Designing a minibinder against a periplasmic heavy metal sensor

The target was a periplasmic heavy metal sensor from unclassified Acidobacteriota, or possibly one domain of it.

Target sequence: MKKVVTAFLLLILLSPAAFPQQNQRELRGRNAVTRRPIEDVVLGFYISQFQQVADVSDEVFAKVLPFLRQFIQERFEITNRRRRALNQIQTLVQRNDSDEEIKRAIQEIDNADSDLQANQKKFLFNIDPFLSPRQQARVRMFQVMSDQRIRQMLDRIQNSGNRQAIPPER

Starting binder sequence: MSGNIDILIKMIREGIKETDNPKYMLLIREIIIYTIKHMPVTPEQEKELKELLRKAEEKYERLR

A model of the two together, with the target as the first chain:
């Protein structure tokens, strides 16, 4: 159960090319850089599903929404930190840098992985008081199902150098 | 409920416009397809999502 939620948000890591692809555009985007449109799309996707799946009233959902936004934003920050550490390890290995520098970079990845687990635990801890046990179970099942769905989407994207078949309209 | 889907549509519209990563266009496409197929969208929301789907696919081709 716990590891499923972690895998679920790793799809957001598909943006390592986006940072180098931005080609140092951080110079221009600094004024509005805190907006990351793909993070907002992912958040909107969760917002669109969460209330129905968790079976919560509008009042309860309004209380949950700030924690959901915080959960997504923090997860993006942690995965970006993890991605940078992975890039750093690649550089250190190429340059035959000291074992100590490599060990420190590995520790940064391990810290990020621990933080992903803590991020998910914090989210559930913050929202559970607003939920019945039945709703709490629905949220946990939603996270499992979403992870499987996102993994399927990623697999289709990864495999569709062959132009992933768009499902026929139904 | 319908308002939550309008929020998603707005974020998709902005995401297509402001994101220059082709893999993100593929993710947006998958999200649109899932939403049309599995969510209680109105006919008007479905129409807009299908338009956004075409825009995401066109932008993907420009970026790839």
């Amino acid at each position: 159960m716990k590891k499923v939620v972690t895998a679920f948000l790793l799809l957001i890591l598909l943006s390592p090319a986006a940072f180098p692809q931005q080609n140092q555009r951080e110079l221009r985007g600094r004024n509005a850089v805190t907006r990351r449109p793909i993070e907002d799309v992912v958040l909107g996707f969760y917002i669109s599903q969460f209330q129905q799946v968790a079976d919560v009233s509008d009042e309860v959902f309004a209380k949950v929404l700030p924690f959901l936004r915080q959960f997504i934003q923090e997860r993006f920050e942690i995965t970006n930190r993890r991605r940078r550490a992975l890039n750093q390890i690649q550089t250190l290995v190429q340059r035959n840098d000291s074992d100590e520098e490599i060990k420190r970079a590995i520790q940064e990845i391990d810290n990020a992985d621990s933080d992903l687990q803590a991020n998910q635990k914090k989210f559930l801890f913050n929202i559970d008081p607003f939920l019945s046990p039945r709703q709490q179970a629905r949220v946990r099942m939603f996270q499992v199902m979403s992870d499987q769905r996102i993994r399927q989407m990623l697999d289709r994207i990864q495999n569709s150098g062959n132009r992933q078949a768009i499902p026929p309209e139904r | 409920m319908s308002g939550n889907i309008d929020i998603l549509i707005k974020m998709i519209r902005e995401g297509i416009k402001e994101t220059d990563n082709p893999k993100y266009m593929l993710l947006i496409r998958e999200i649109i397809i899932y939403t049309i197929k599995h969510m209680p969208v109105t006919p008007e929301q479905e129409k807009e999502l299908k338009e956004l789907l075409r825009k995401a696919e066109e932008k993907y081709e420009r970026l790839r």

Nothing was measured in a laboratory; every structure and every effect on binding was predicted by a model.

Round 1 made the substitutions L8K and E61D in the starting binder, the first reference. Leu8, in helix 1, lay against target Gly44, Phe45 and Ser48, while Glu61, in helix 3, had no steady contact. The pair was predicted to be a large setback. The binder could no longer be placed on the target with confidence, probably because a charged lysine is costly to bury against a glycine and an aromatic ring, although L8K was not tested alone.

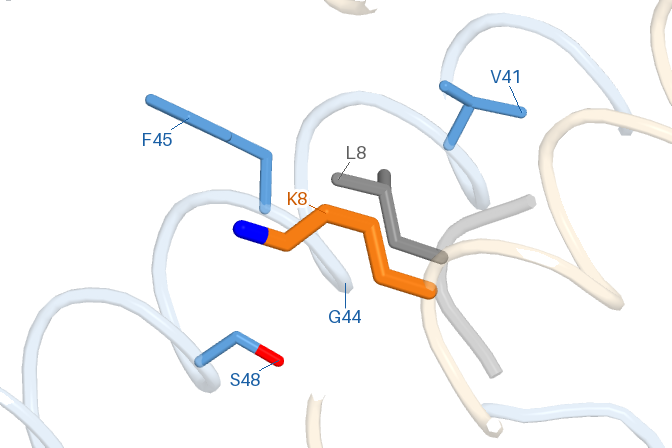
L8K beside target Gly44, Phe45 and Ser48, with the old side chain gray, the new one orange and target residues blue. The close-ups each come from a single predicted structure, whose polar contacts are dashed; only those that persist from model to model count as bonds in the text.

Round 2 combined Y34W and L53K. Tyr34, in helix 2, touched target Phe45, Arg149 and Met153 and hydrogen-bonded to that arginine; Leu53, in helix 3, had no lasting partner. The prediction classed this mutant as affinity-enhancing, and it became the reference. In a shifted pose, Trp34 met target Phe45, Gln49 and Met153, and Lys53 formed a salt bridge with target Glu169. Binder Ile33 also reached Glu169, while binder Arg29 met target Ile166 and hydrogen-bonded to the backbone of Pro167. This new hold on the target's C-terminal loop plausibly explained the gain.

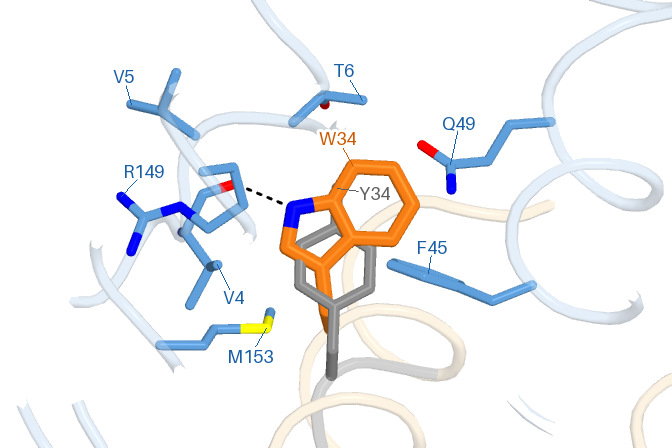
Y34W among target Phe45, Gln49, Arg149 and Met153.

Round 3 tested L27V in helix 2, where the leucine nestled among target Ile38, Met153 and Ile157. Carrying L27V, the binder was expected to attach far less firmly, so the leucine stayed. Val27 held none of those contacts, and a new one between binder Lys23 and target Asn162 did not compensate. Valine is hydrophobic too, but it is shorter and probably could not reach the patch.

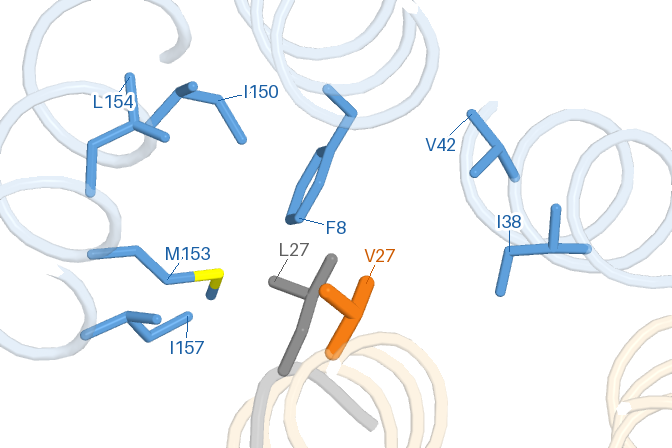
L27V facing target Ile38, Met153 and Ile157.

Round 4 paired K10H with K23R. Lys10, in helix 1, only grazed target Gln24, and Lys23, in helix 2, rested on target Ile157 and Gly161. The modelled interaction roughly matched that of the reference, and neither substitution was kept. His10 had no steady contact, and Arg23 retained only Ile157, suggesting that the lost contacts mattered little.

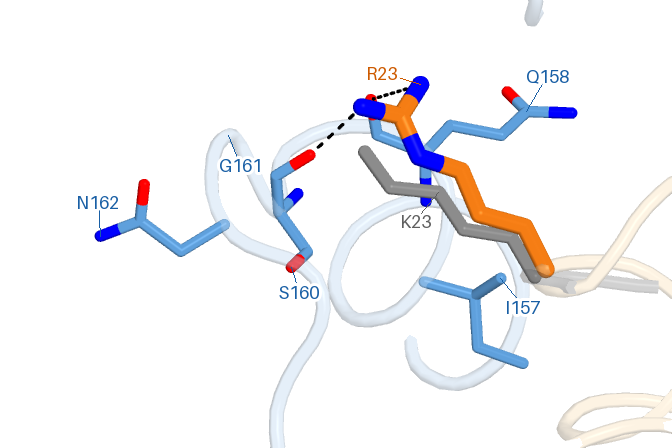
K23R near target Ile157 and Gly161.

Round 5 replaced the same lysines, next to target Gln24 and to Ile157 and Gly161, with K10R and K23L. The computed result was a wash, and the reference stood. Arg10 found no partner, while Leu23 still touched target Ile157. Since lysine, arginine and leucine all served at position 23, that contact probably depended on side-chain carbons more than on charge.

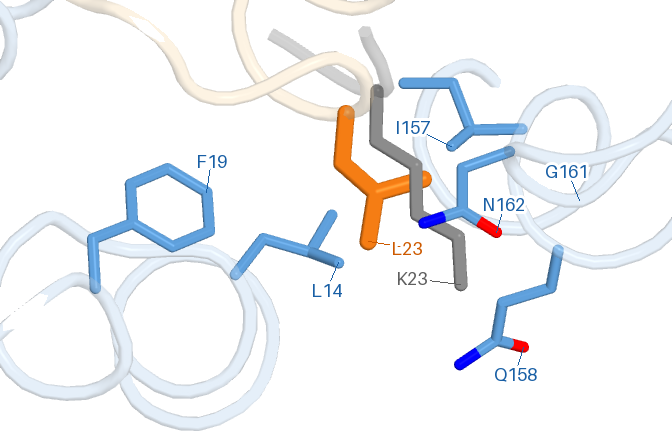
K23L near target Ile157, Gln158 and Gly161.

Round 6 introduced E30D in helix 2. Glu30 lay along target Met153 and formed a salt bridge with target Arg156. The mutant was classed as affinity-reducing in the prediction and was set aside. Asp30 kept the methionine contact but lost the salt bridge, and binder Ile33 parted from target Glu169. The charge was unchanged, so the likely problem was reach: aspartate is shorter by a methylene group.

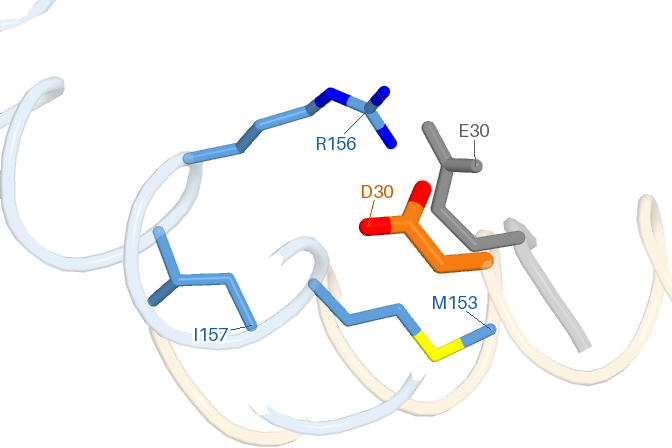
E30D beside target Met153, Arg156 and Ile157.

Round 7 made I7A and L8I in helix 1. Ile7 touched target Phe19, and Leu8 covered target Gly44, Phe45 and Ser48. With both substitutions, the binder was predicted to hold less firmly, and they were dropped. Ala7 lost its contact, whereas Ile8 kept the leucine's partners. Binder Met11 left target Val41, although binder Leu26 and Met39 gained target Pro167 and Ser48, respectively. Either the smaller surface of alanine or the different branching of isoleucine could have been responsible.

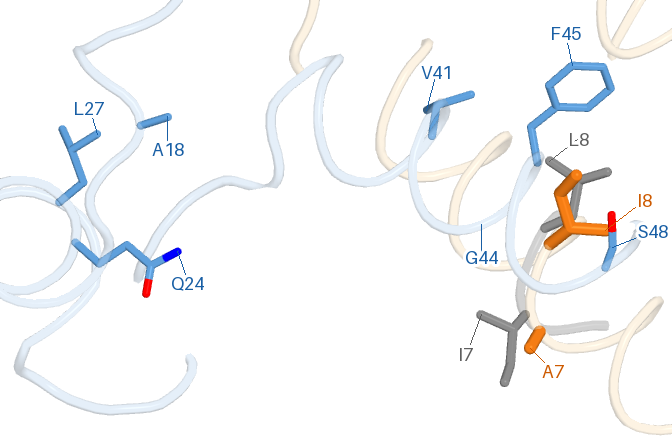
L8I and I7A with target Val41, Gly44, Phe45 and Ser48.

Round 8 joined E18I and L26T. Glu18, in helix 1, sat against target Pro37, and Leu26, in helix 2, against target Ile157. The computed interaction was far weaker than that of the reference, which was retained. Ile18 still met Pro37, but Thr26 had no steady contact, the pose shifted, and binder Arg29 and Ile33 let go of the target's C-terminal loop. A small polar residue at position 26 may have undermined that side of the interface, though E18I could have contributed.

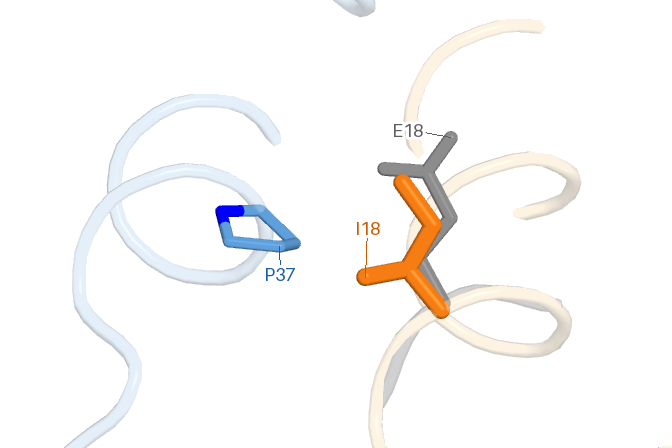
E18I beside target Pro37, with the old binder laid onto the new pose.

Round 9 tested M1S with M11E. Met1, at the binder's N-terminus, touched target Gln52; Met11, in helix 1, touched target Asp40 and Val41. The pair was predicted to make little difference and was not kept. Ser1 brushed target Gln51, and Glu11 retained the methionine's partners while bringing its negative charge close to Asp40. Any repulsion was presumably small or offset by the other substitution.

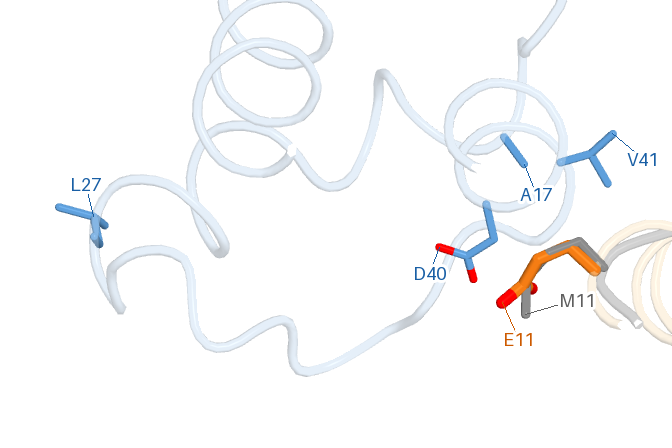
M11E next to target Asp40 and Val41.

Round 10 made P22T in helix 2, where the proline had no regular contact with the target. Its predicted classification was affinity-neutral, and the proline remained. Thr22 hydrogen-bonded to target Asn162. Such a bond to a loop may gain little, because both partners could otherwise bond to water.

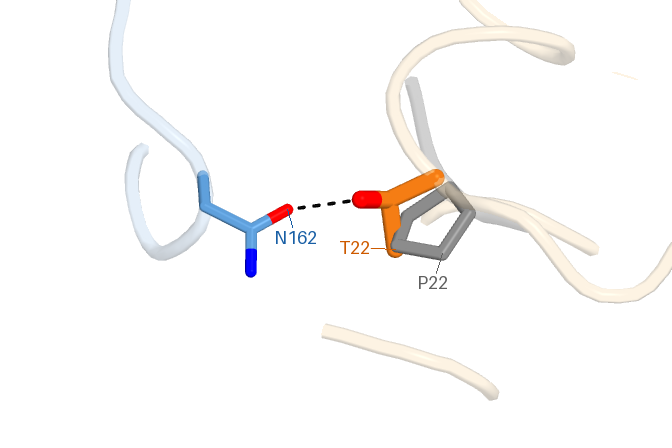
P22T beside target Asn162.

Round 11 applied M1E and M11Q to the methionines that met target Gln52 and target Asp40 and Val41. The binder was expected to attach about as firmly as before, so the reference did not change. Glu1 skimmed target Gln51 and Asp58, and Gln11 kept Asp40 and Val41. Binder Asn4 gained target Phe61, and binder Glu30 gained target Ile157. Position 11 appeared to tolerate a polar side chain of similar length.

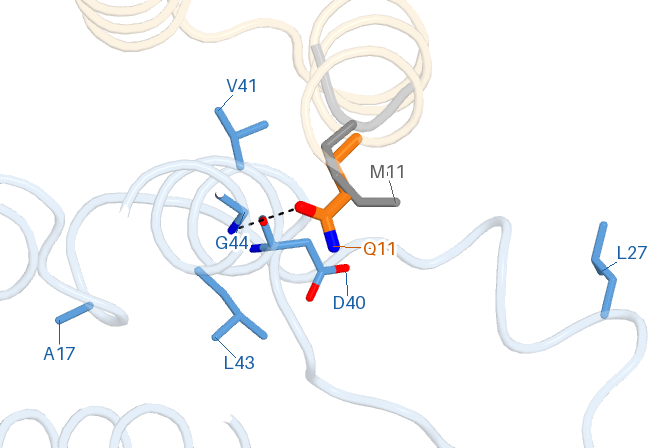
M11Q near target Asp40, Val41 and Gly44.

Round 12 tested the reversal W34Y. Trp34 had been lying against target Phe45, Gln49 and Met153. The predicted interaction was about as strong as that of the reference, which kept its tryptophan. Tyr34 touched target Phe45, Arg149 and Met153 and hydrogen-bonded to Gln49 and Arg149. Either aromatic ring seemed adequate. Because this variant differed from the start only by L53K, it pointed to the lysine as the main source of the gain in round 2.

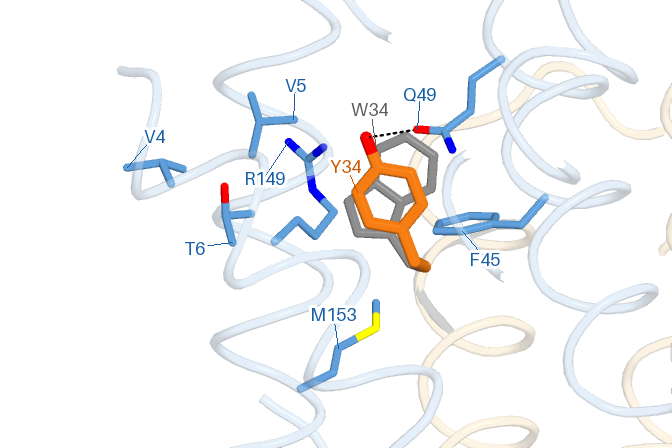
W34Y among target Phe45, Gln49, Arg149 and Met153.

Round 13 combined E18D and Y24W. Glu18 touched target Pro37, and Tyr24, in helix 2, touched target Ile38. The pair was predicted to be an improvement and entered the reference. Asp18 kept Pro37 and formed a salt bridge with target Arg35, while Trp24 spanned target Ala18 and Ile38. Binder Asn4 and Glu30 again picked up target Phe61 and Ile157, as they had without benefit in round 11. The charge pair, the larger ring or both may have helped.

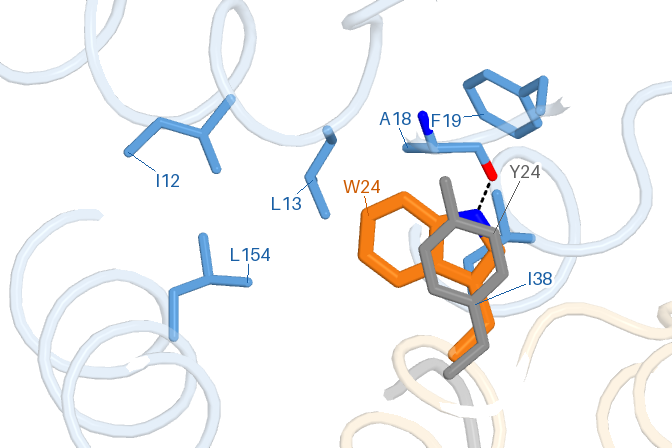
Y24W near target Ala18, Phe19 and Ile38.

Round 14 paired L27I with Y60F. Leu27 now contacted target Ile38, Met153, Leu154 and Ile157. Tyr60, in helix 3, leaned on target Ile166 and hydrogen-bonded to the backbone of target Gln164. The mutant was computed to be strongly affinity-reducing and was discarded. No reliable pose emerged, so contacts could not settle the cause. Isoleucine may have fitted the hydrophobic patch poorly, and phenylalanine lacks tyrosine's hydrogen-bonding hydroxyl.

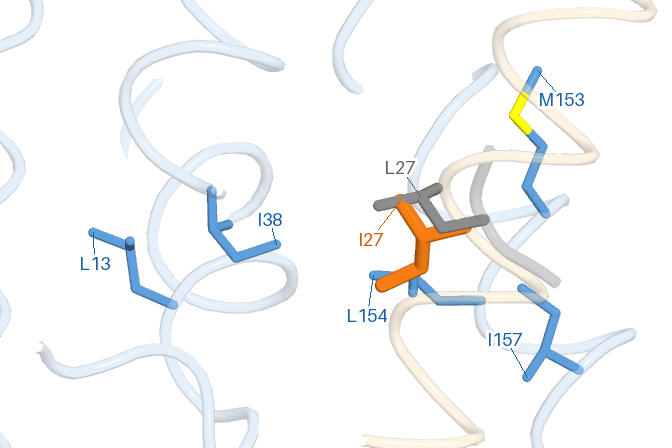
L27I facing target Ile38, Met153, Leu154 and Ile157.

Round 15 made L27V and I33L, both in helix 2. Leu27 occupied the same hydrophobic patch, and Ile33 touched target Glu169. Carrying these, the binder was predicted to attach much less firmly, and neither was adopted. Its position on the target was again uncertain. L27V alone had been very damaging in round 3 and probably sufficed here, leaving the effect of I33L unknown.

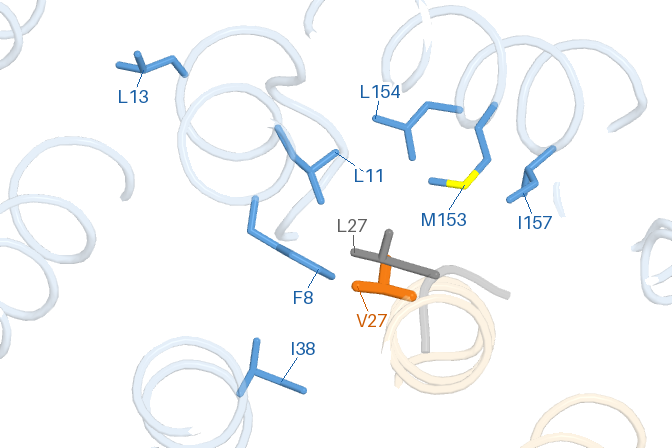
L27V with target Ile38, Met153, Leu154 and Ile157.

Round 16 tested M1S by itself, replacing the terminal methionine that rested on target Gln52. The modelled interaction was stronger than that of the reference, and this variant took its place. Ser1 made only glancing contact with Gln52, so the contacts did not explain the gain. The result hinted that M11E had cancelled a benefit in round 9, although the rest of the binder differed then.

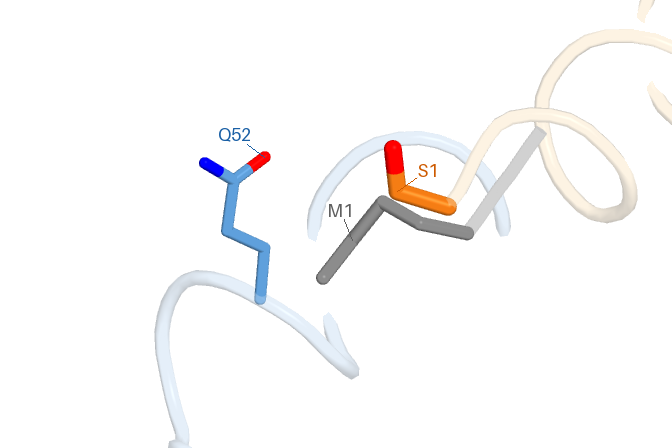
M1S beside target Gln52.

Round 17 reversed a charge in helix 1 with E14R. Glu14 had no steady partner in the reference. The substitution was likely a wash, according to the prediction, and was not carried forward. Arg14 just reached target Leu14, binder Ile7 met target Thr6 and Leu10, and binder Lys10 also met that Leu10. These additions along the target's N-terminal stretch apparently contributed little.

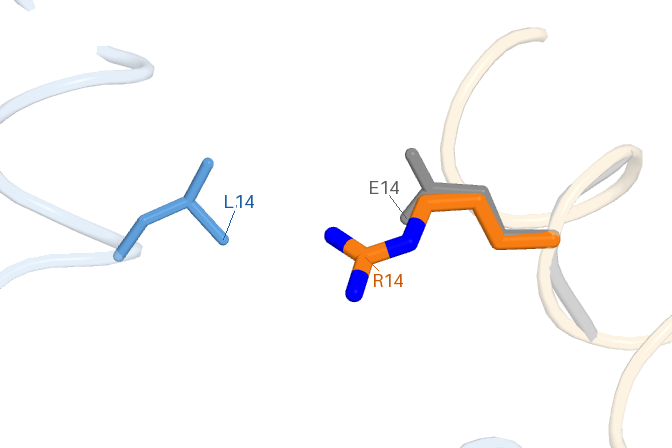
E14R near target Leu14, with the old binder laid onto the new pose.

Round 18 combined L8K and I28E. Leu8 lay over target Gly44, Phe45 and Ser48, and Ile28, in helix 2, over target Ile38 and Val41. The prediction classed the mutant as severely affinity-reducing, and the reference stood. No trustworthy arrangement of the complex was found. Both substitutions put charges against largely nonpolar surfaces, a likely cause consistent with round 1, though their shares could not be separated.

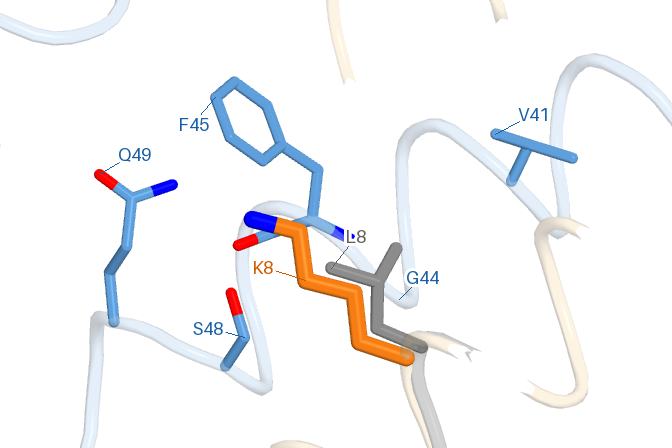
L8K near target Gly44, Phe45 and Ser48, with the variant laid onto the earlier design's pose.

Round 19 made P40V and E57F. Pro40, in a binder loop, lightly touched target Gln52. Glu57, in helix 3, lay against target Ile166, close to the like charge of target Glu169. With this pair, the binder was expected to hold far less firmly, and both were rejected. Val40 had no steady contact, while Phe57 spread over target Ile166, Pro167 and Pro168. Binder Leu26 gained Ile166, but binder Arg29 lost it, and binder Arg64 lost target Gln164. The ring may have disturbed the hold on the target's loop, or removing the proline may have loosened the binder's own turn.

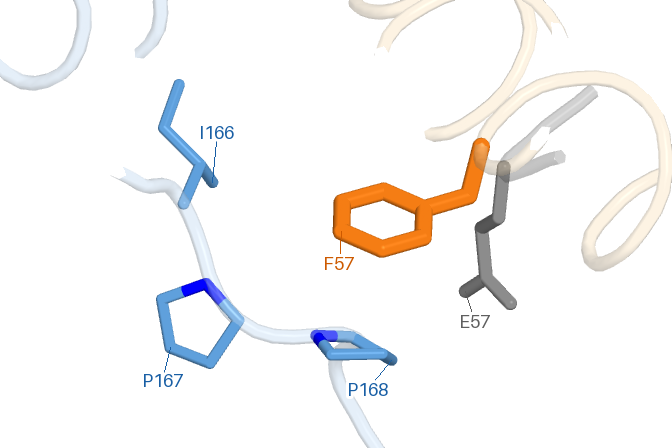
E57F against target Ile166, Pro167 and Pro168.

The best design overall was the reference from round 16, carrying M1S, E18D, Y24W, Y34W and L53K. It was predicted to be far better than the start, with a confidently modelled interface.

Final binder sequence: SSGNIDILIKMIREGIKDTDNPKWMLLIREIIIWTIKHMPVTPEQEKELKELKRKAEEKYERLR

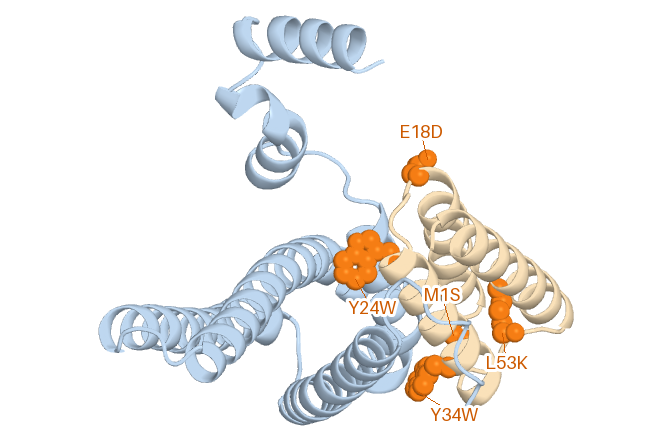
The whole final complex, with the target pale blue, the binder pale orange and side chains that differ from the start as orange spheres.

Taken together, the predictions favored a hydrophobic center on the binder: Leu27 against target Ile38, Met153, Leu154 and Ile157, Leu8 against target Gly44, Phe45 and Ser48, and Leu26, Ile28 and the untested Ile31 alongside. The case for leucine was clearest at position 27; the evidence at positions 8, 26 and 28 came from paired substitutions. Position 34 accepted tyrosine or tryptophan over target Phe45 and Met153.

Around that center, they favored charges long enough to reach their partners, with Glu30 meeting target Arg156 and Lys53 meeting target Glu169, while binder Arg29, Ile33, Tyr60 and Arg64 also held the target's C-terminal loop. Serine was preferred to methionine at position 1. Asp18 and Trp24 were favored as a pair, although the final model retained only their contacts with target Pro37 and Ile38. Binder positions 10, 14, 22 and 23 tolerated the substitutions tried without gaining from them. The predictions argued against charged or small polar residues in the hydrophobic center, shorter side chains at positions 27 and 30, and changes that loosened the hold on the target's C-terminal loop.